# Fitting an antibody to the loops of Caur_2542

A phenylalanine sits in a loop just ahead of a proline and an isoleucine, offering its ring to a binding partner. It marks our site on the UPF0173 metal-dependent hydrolase Caur_2542 from Chloroflexus aurantiacus.

Here is the target: MATLGRNVTITLIGHGTFHLTTPEGRNILIDAWVDGNPVCPEPWKARVRENLAAIFVTHGHFDHIADLVDLARETGATVVCQYDMVPYLEGEGIPAAQLVGFNKGGTVTVADVRATMTTAHHSSTIYENGQIINLGTAAGYVLRFSNGFTVYHTGDTCVTMDMQIIGELYRPDLVILPIGDHFTMDPRQAAYALKLIGAKYAIPEHYGTFPILTGTPEALIEHCREFGVTTEVIALKPGESVS

And here is our starting antibody Fv: VH: EVQLVQSGAEVKKPGESLRISCKGSGYSFTSYYMHWVRQAPGQGLEWMGGINPSGGSTGYNQKFQGRVTISADKSISTAYLQWSSLKASDTAMYYCARLGYDWRGPFYFDYWGQGTLVTVSS VL: AIQLTQSPSSLSASVGDRVTITCSATQSVKWMHWYLQKPGQSPQLLIYLGSNRASGVPDRFSGSGSGTDFTLKISRVEAEDVGVYYCMQAFRYPYTFGQGTKVEIK

Predicted complex (target, then binder):
């Protein structure tokens, strides 16, 4: 298991949901599919709720927000999301005081994390009571911790040249990105994304949870070799941590 | 046409092992989870667990964790439910069910097998 | 685990009656699903994701509700509607079913 050595602990909860402990000991979640997530380990259902300071939301699909309202209400965590999701989430019962809405290119500070919202090329809708509700555009995040360690979470996306700009401006140490194919980048596209970004580490996500998501970390590593990408791939199993 | 065809009824004694099967056809077997649902005589439905047949990962209802094994052989589009040591309380009808999902959301059992009656008695 | 309680546990109806079955969850769920198990048969999907009818299900069946309270309605019951109706949630593990509502046609 690779060692980050930067007082940041990253745990794959399952699919696209990640738990992070920051250098100052604060707990944050990226996305919120926990209780109904078929790959989430039972102990982590309780653990994600413990002392949760913030939840960063990439977009509004069910596999990313299914437990968001419940988690936010139960924990009091700050919910950080694309601005146009705020009215929907408030209507669902998240107190306005817990909602921090902003948009692509903006930066907010929540807990000890400076979060810059990035582009992601994906839809963001939810189906509810016979209606399709538009929740704005999908997003990624550059998370800068108090000690300078920088994580780029791409969100659900295809590969895009914006990733080169993000790599140059923020020099992320670690990237979290999808490899599942079908709804997101496949492993070959993700390897190219890593070439554009230039991070030291990568954690693949969003694969295998639905059987149609056939991408694998092994395929990602092979295509990294193909493109001469030296990023170290850290393939976490659900419930596994790297720190 | 999606079909789930299960193995035939079984009569067993306590302590014996058993594996029952569910063969899926009419769809891409590896594109959907397969689950098992139990119905004790005169009782309701009870979810046992399921498998992703593409990679073989499983999830279990805690009640059945360690008591049964769910597996699949994707080369023949077949899922299995297996006991290493049956108990009389395992007497029930066992259904396989395909876990459906679409763009509206997950998850629901969209197709069911015909059931396998397992009788465990001295 | 989310427990689902159906009401009534059983009922007897005449052909043409309106039948209403309720399902109450101990925690909020996003969607409820409904199944019919006819005598001697496997369960079959009737309603999924709250209000969507499964293929081949007549429009006399409808589902509604949100949060913790859900309803299945049969607008004009027919003789073939006999069986046990189950609500089911797969929003959170473990997946759970209601205890069932037995519908008899007199």

Numbering is sequential along each chain, with binder residues labelled VH or VL. Nothing here is measured in a lab: structures and outcomes alike are computed predictions.

## VL CDR3 beside target Gly36

We begin with VL F91V. The original phenylalanine makes a backbone-to-backbone hydrogen bond with target Gly36. Incorporating this substitution is predicted to reduce affinity. Valine only grazes target Asp35 and Gly36, and the bond is gone, so perhaps a larger side chain helps position this backbone. Our parent sequence, the best so far, remains the starting design.

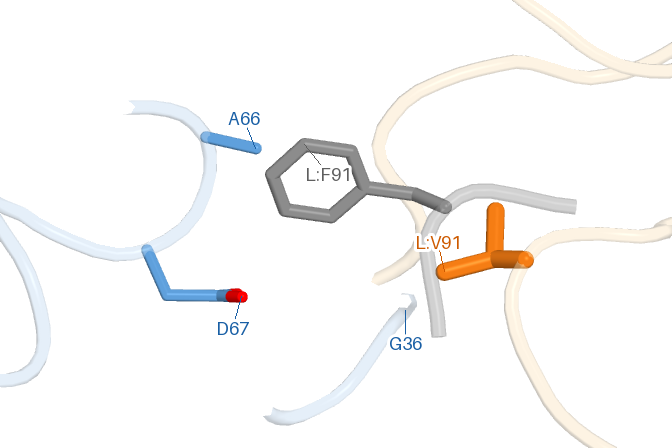
VL F91V near target Gly36, Ala66 and Asp67, with the old side chain gray, the new one orange and target residues blue. Here and below, any dashes link polar atoms that lie close in one sampled model; the text counts only contacts that most of the models share.

Next, VL F91W replaces that same phenylalanine, alongside VH G59K and VL S55T at positions with no steady contact. The modelled grip on the target tightens. Tryptophan lies against target Asp35, Gly36, Ala66 and Asp67, while the other two stay out of contact. Its broad ring is the likeliest contributor, though this candidate doesn't isolate it. All three enter the parent sequence.

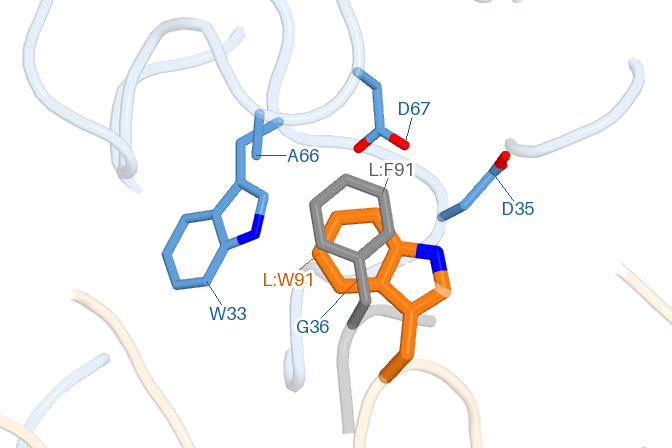
VL F91W among target Trp33, Asp35, Gly36, Ala66 and Asp67.

## Around target Tyr127, Phe62 and Phe210

Now consider VH Y33M, W103M, R104Q and P106L with VL N52F. VH Tyr33 hydrogen-bonds to the backbone of target Thr209 and rests on Pro211. VH Trp103 touches target Tyr127 and Ile132, VH Arg104 also meets Tyr127, and VL Asn52 brushes it. VH Pro106 sits against target Phe62.

At a quick pass, the prediction is that this hurts binding badly. The antibody can no longer be placed with confidence. Removing three contacting rings may cost too much packing, but we can't single out a culprit, and we keep none of the substitutions.

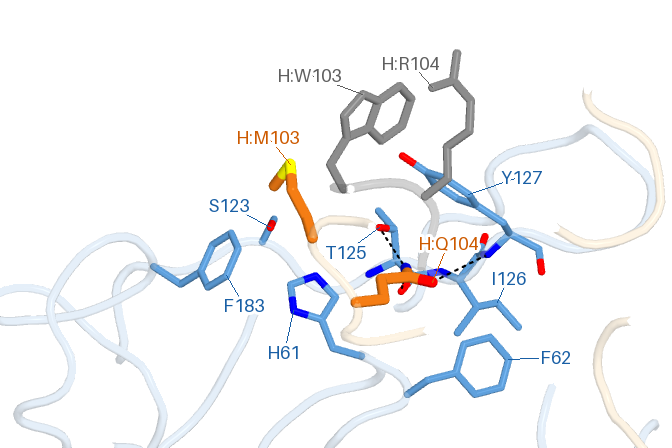
VH R104Q and W103M near target Phe62, Tyr127 and Phe183, with the old binder laid onto the new pose.

The next candidate combines VH Y33M and Y101K with VL W31D and R92H. VH Tyr33 holds target Thr209 and Pro211, and VH Tyr101 leans on target Phe210, our opening phenylalanine. VL Trp31 skims target Phe62, while VL Arg92 forms salt bridges with target Asp35 and Glu42.

If we apply these, binding is expected to drop sharply. Again, no reliable pose emerges. Plausibly, charges suit the aromatic surfaces poorly, and a mostly neutral histidine cannot replace arginine's salt bridges. The parent sequence stands.

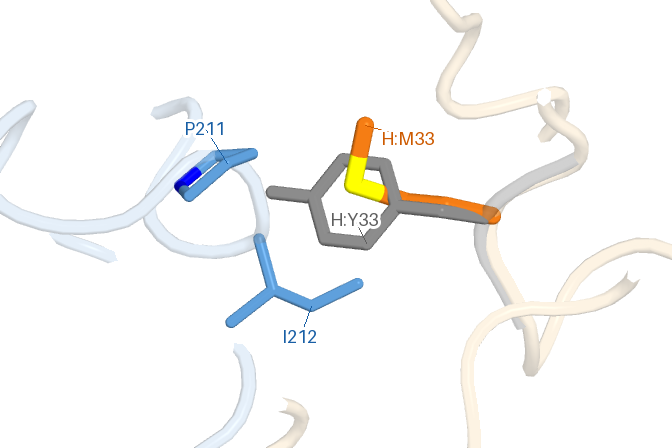
VH Y33M near target Pro211 and Ile212, with the old binder laid onto the new pose.

Now take VH S31D, S57E, L99F and W103F with VL S28K. VH Ser31 touches target Ile212, VH Trp103 meets target Tyr127 and Ile132, and the others have no steady partner. Incorporating the set is predicted to boost affinity.

VL Lys28 gains a salt bridge to target Asp70. VH Asp31 still touches target Ile212, and VH Phe103 keeps target Tyr127 while giving up Ile132. The new charge pair may help, although the credit belongs to the group. All five carry forward.

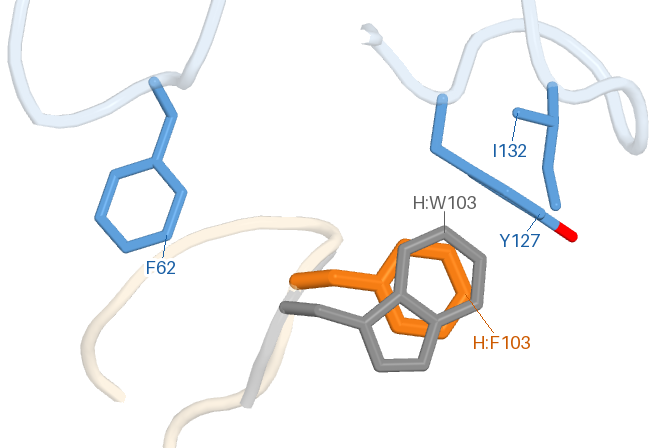
VH W103F beside target Phe62, Tyr127 and Ile132.

What about VL L49Y with the reversal VH F99L? Neither old residue has a steady target contact. The modelled grip loosens. VL Tyr49 reaches target Tyr127, but the pose shifts: VH Phe103 loses that tyrosine, VH Pro106 loses target Phe62, and VH Asp31 loses target Ile212. The new contacts seem a poor trade for the old, and we keep the parent sequence.

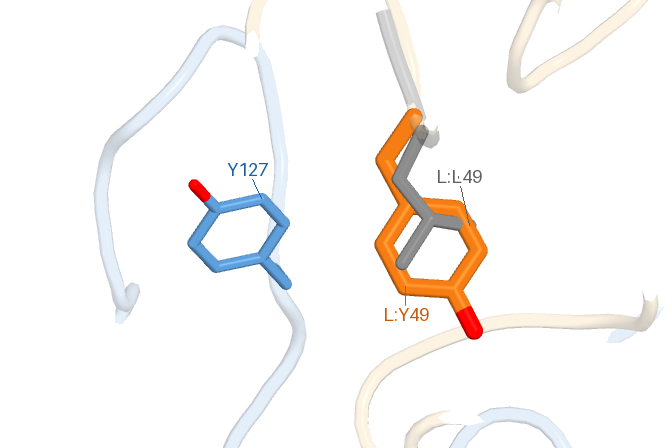
VL L49Y beside target Tyr127, with the old binder laid onto the new pose.

Next, VH F99L comes with VL W31Y and Y95W. Of the old residues, only VL Tyr95 even brushes the target, at Pro38. Our quick reading is that predicted binding suffers slightly.

VL Tyr31 lies against target Tyr127 and hydrogen-bonds to its backbone, while the other two find no partner. The pose moves, separating VH Phe103 from target Tyr127 and VL Lys28 from target Asp70. Those losses may just outweigh the gains. Nothing carries forward.

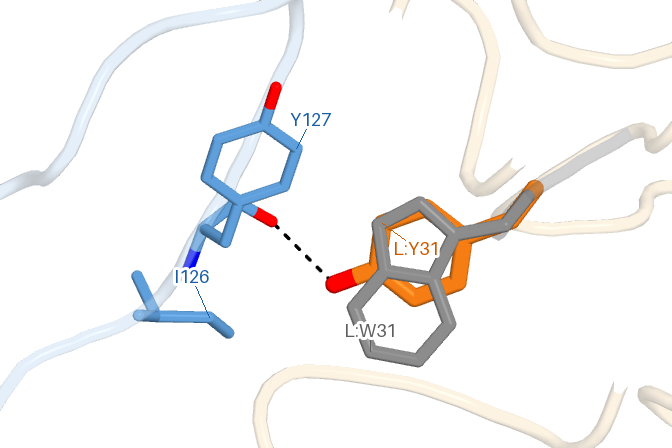
VL W31Y near target Ile126 and Tyr127, with the old binder laid onto the new pose.

## VH CDR2 beside target Thr214

Here we have VH S54Y and E57D. The serine grazes target Pro211 and Thr214, and the glutamate has no steady contact. If we apply the pair, computed binding stays about flat. VH Tyr54 settles against target Thr214, but VL Lys28 loses its salt bridge, possibly cancelling any benefit. The parent sequence is unchanged.

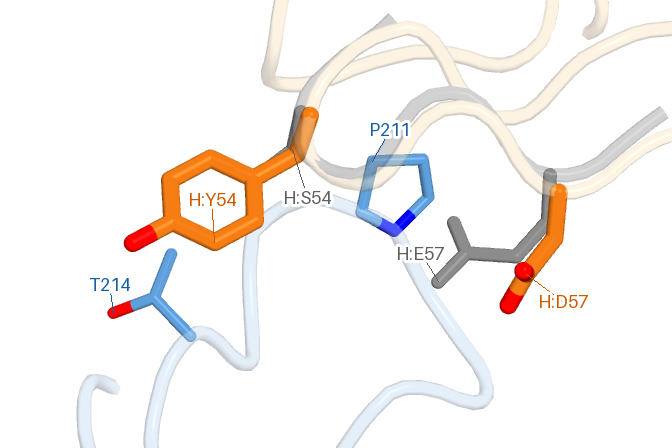
VH S54Y and E57D, with target Pro211 and Thr214.

Now repeat VH S54Y and E57D, adding VH G55S at a glycine that has no steady contact. Incorporating all three is predicted to raise affinity. VH Tyr54 again meets target Thr214, and this time the VL Lys28 salt bridge survives.

Only G55S separates this candidate from the previous one, yet the serine has no target partner. It might act by restricting the loop, since serine is less flexible than glycine. This becomes the parent sequence.

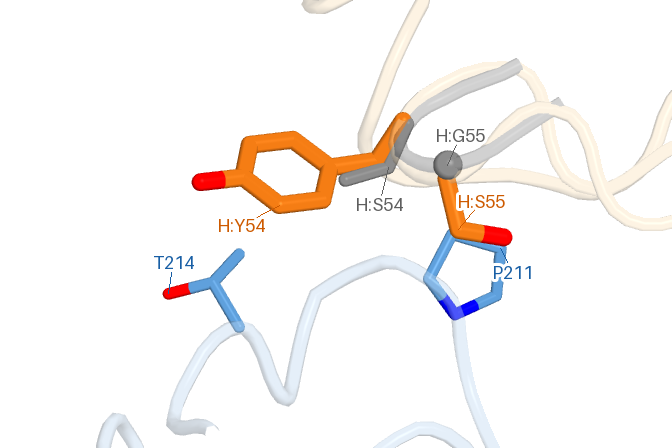
VH S54Y and G55S, with target Pro211 and Thr214.

Next come VH S28T, Y54N and F99L. Only the tyrosine has a steady contact, with target Thr214. The modelled grip neither tightens nor loosens appreciably. VH Asn54 just skims target Pro211 and Thr214, and VH Phe107 loses target Trp33. The ring at VH 54 appears dispensable, but the parent sequence stays.

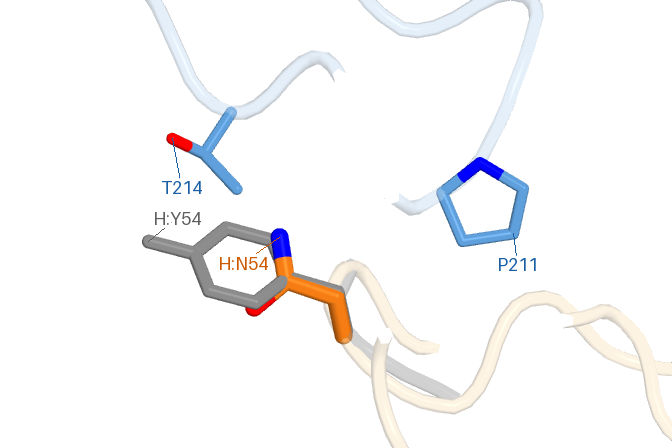
VH Y54N beside target Pro211 and Thr214.

VH D57E and F99L replace two residues with no steady hold on the target. At a glance, the pair seems binding-neutral in the prediction. Neither gains a contact, and VH Phe107 again loses target Trp33, apparently at little cost. Either acid seems acceptable at VH 57. We keep neither substitution.

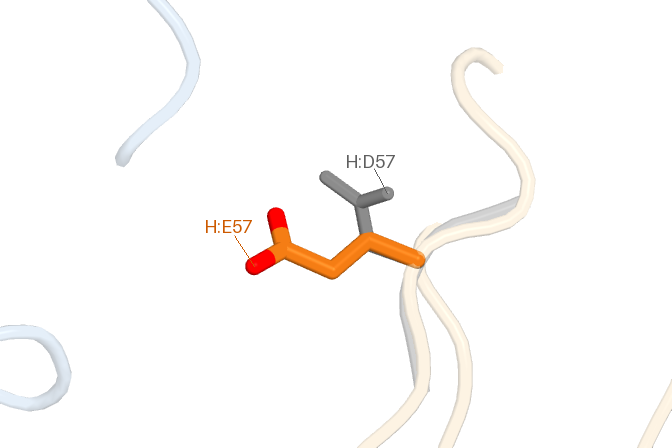
VH D57E, with no target residue close enough to draw.

## The CDR3 loops and their surroundings

Consider VH Y101L and F107V. Both old rings press on target Phe210, and VH Phe107 also meets target Trp33 and Pro38. If we apply these, predicted binding falls steeply.

The pose shifts, leaving VH Leu101 on target Ile212 and VH Val107 without a steady contact. Smaller aliphatic side chains probably cannot fill this aromatic cluster, though we can't apportion the loss between them. The parent sequence stands.

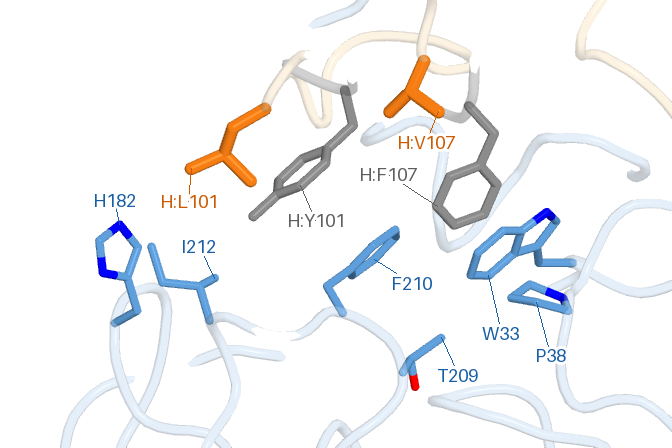
VH F107V and Y101L near target Trp33, Pro38, Phe210 and Ile212.

Now VH S28T and F99L come as a pair, both at positions lacking steady contacts. Incorporating them is expected to leave affinity about the same. Neither engages the target, and VH Phe107 loses target Trp33 once more. VH Phe99 may support that contact without adding much overall. We stay with the parent sequence.

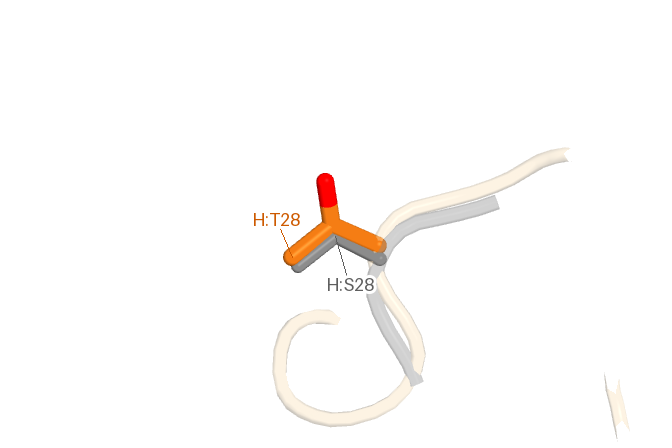
VH S28T, with no target residue close enough to draw.

VL W91Q replaces the tryptophan spanning target Asp35, Gly36, Ala66 and Asp67. The modelled grip loosens. Glutamine keeps the first two and gains a backbone hydrogen bond to target Lys45, but loses target Ala66 and Asp67. As a lone substitution, it supports the idea that a broad ring matters here. We keep tryptophan.

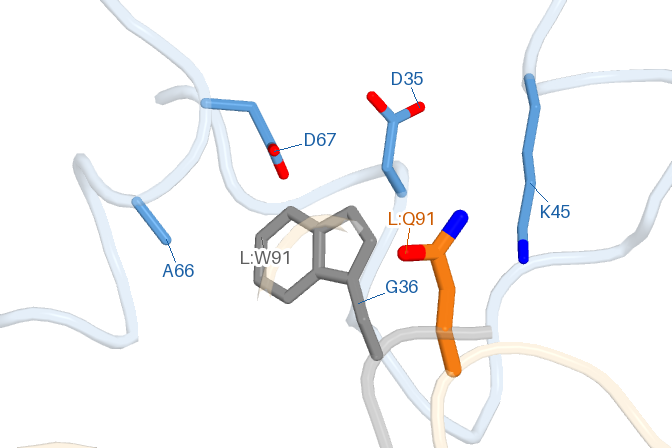
VL W91Q among target Asp35, Gly36, Lys45, Ala66 and Asp67.

## The whole interface

Our best design is the candidate that added VH S54Y, G55S and E57D, and it is predicted to bind far better than the start. Altogether it carries VH S31D, S54Y, G55S, S57D, G59K, L99F and W103F, with VL S28K, S55T and F91W.

Here is its sequence: VH: EVQLVQSGAEVKKPGESLRISCKGSGYSFTDYYMHWVRQAPGQGLEWMGGINPYSGDTKYNQKFQGRVTISADKSISTAYLQWSSLKASDTAMYYCARFGYDFRGPFYFDYWGQGTLVTVSS VL: AIQLTQSPSSLSASVGDRVTITCSATQKVKWMHWYLQKPGQSPQLLIYLGSNRATGVPDRFSGSGSGTDFTLKISRVEAEDVGVYYCMQAWRYPYTFGQGTKVEIK

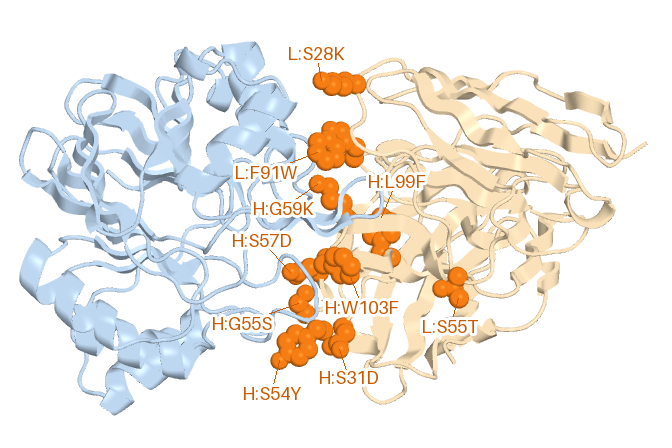
The final complex, with the target pale blue, the binder pale orange and side chains that differ from the start as orange spheres.

So what does this target want? The predictions favor aromatic rings at VH 101 and 107 around target Phe210, and tryptophan at VL 91 reaching from target Gly36 to Asp67. They also favor keeping VH Tyr33 by target Thr209 and Pro211, an aromatic at VH 103 against target Tyr127, and VH Pro106 against target Phe62. Positive side chains at VL 28 and 92 complement target Asp70, Asp35 and Glu42, and serine at VH 55 seems to help indirectly. Apart from VL 91 and VH 55, these preferences rest on grouped substitutions.

The predictions argue against shrinking VL 91, swapping several contacting rings for aliphatic or charged side chains, or adding VL contacts to target Tyr127 at the expense of those VH already makes.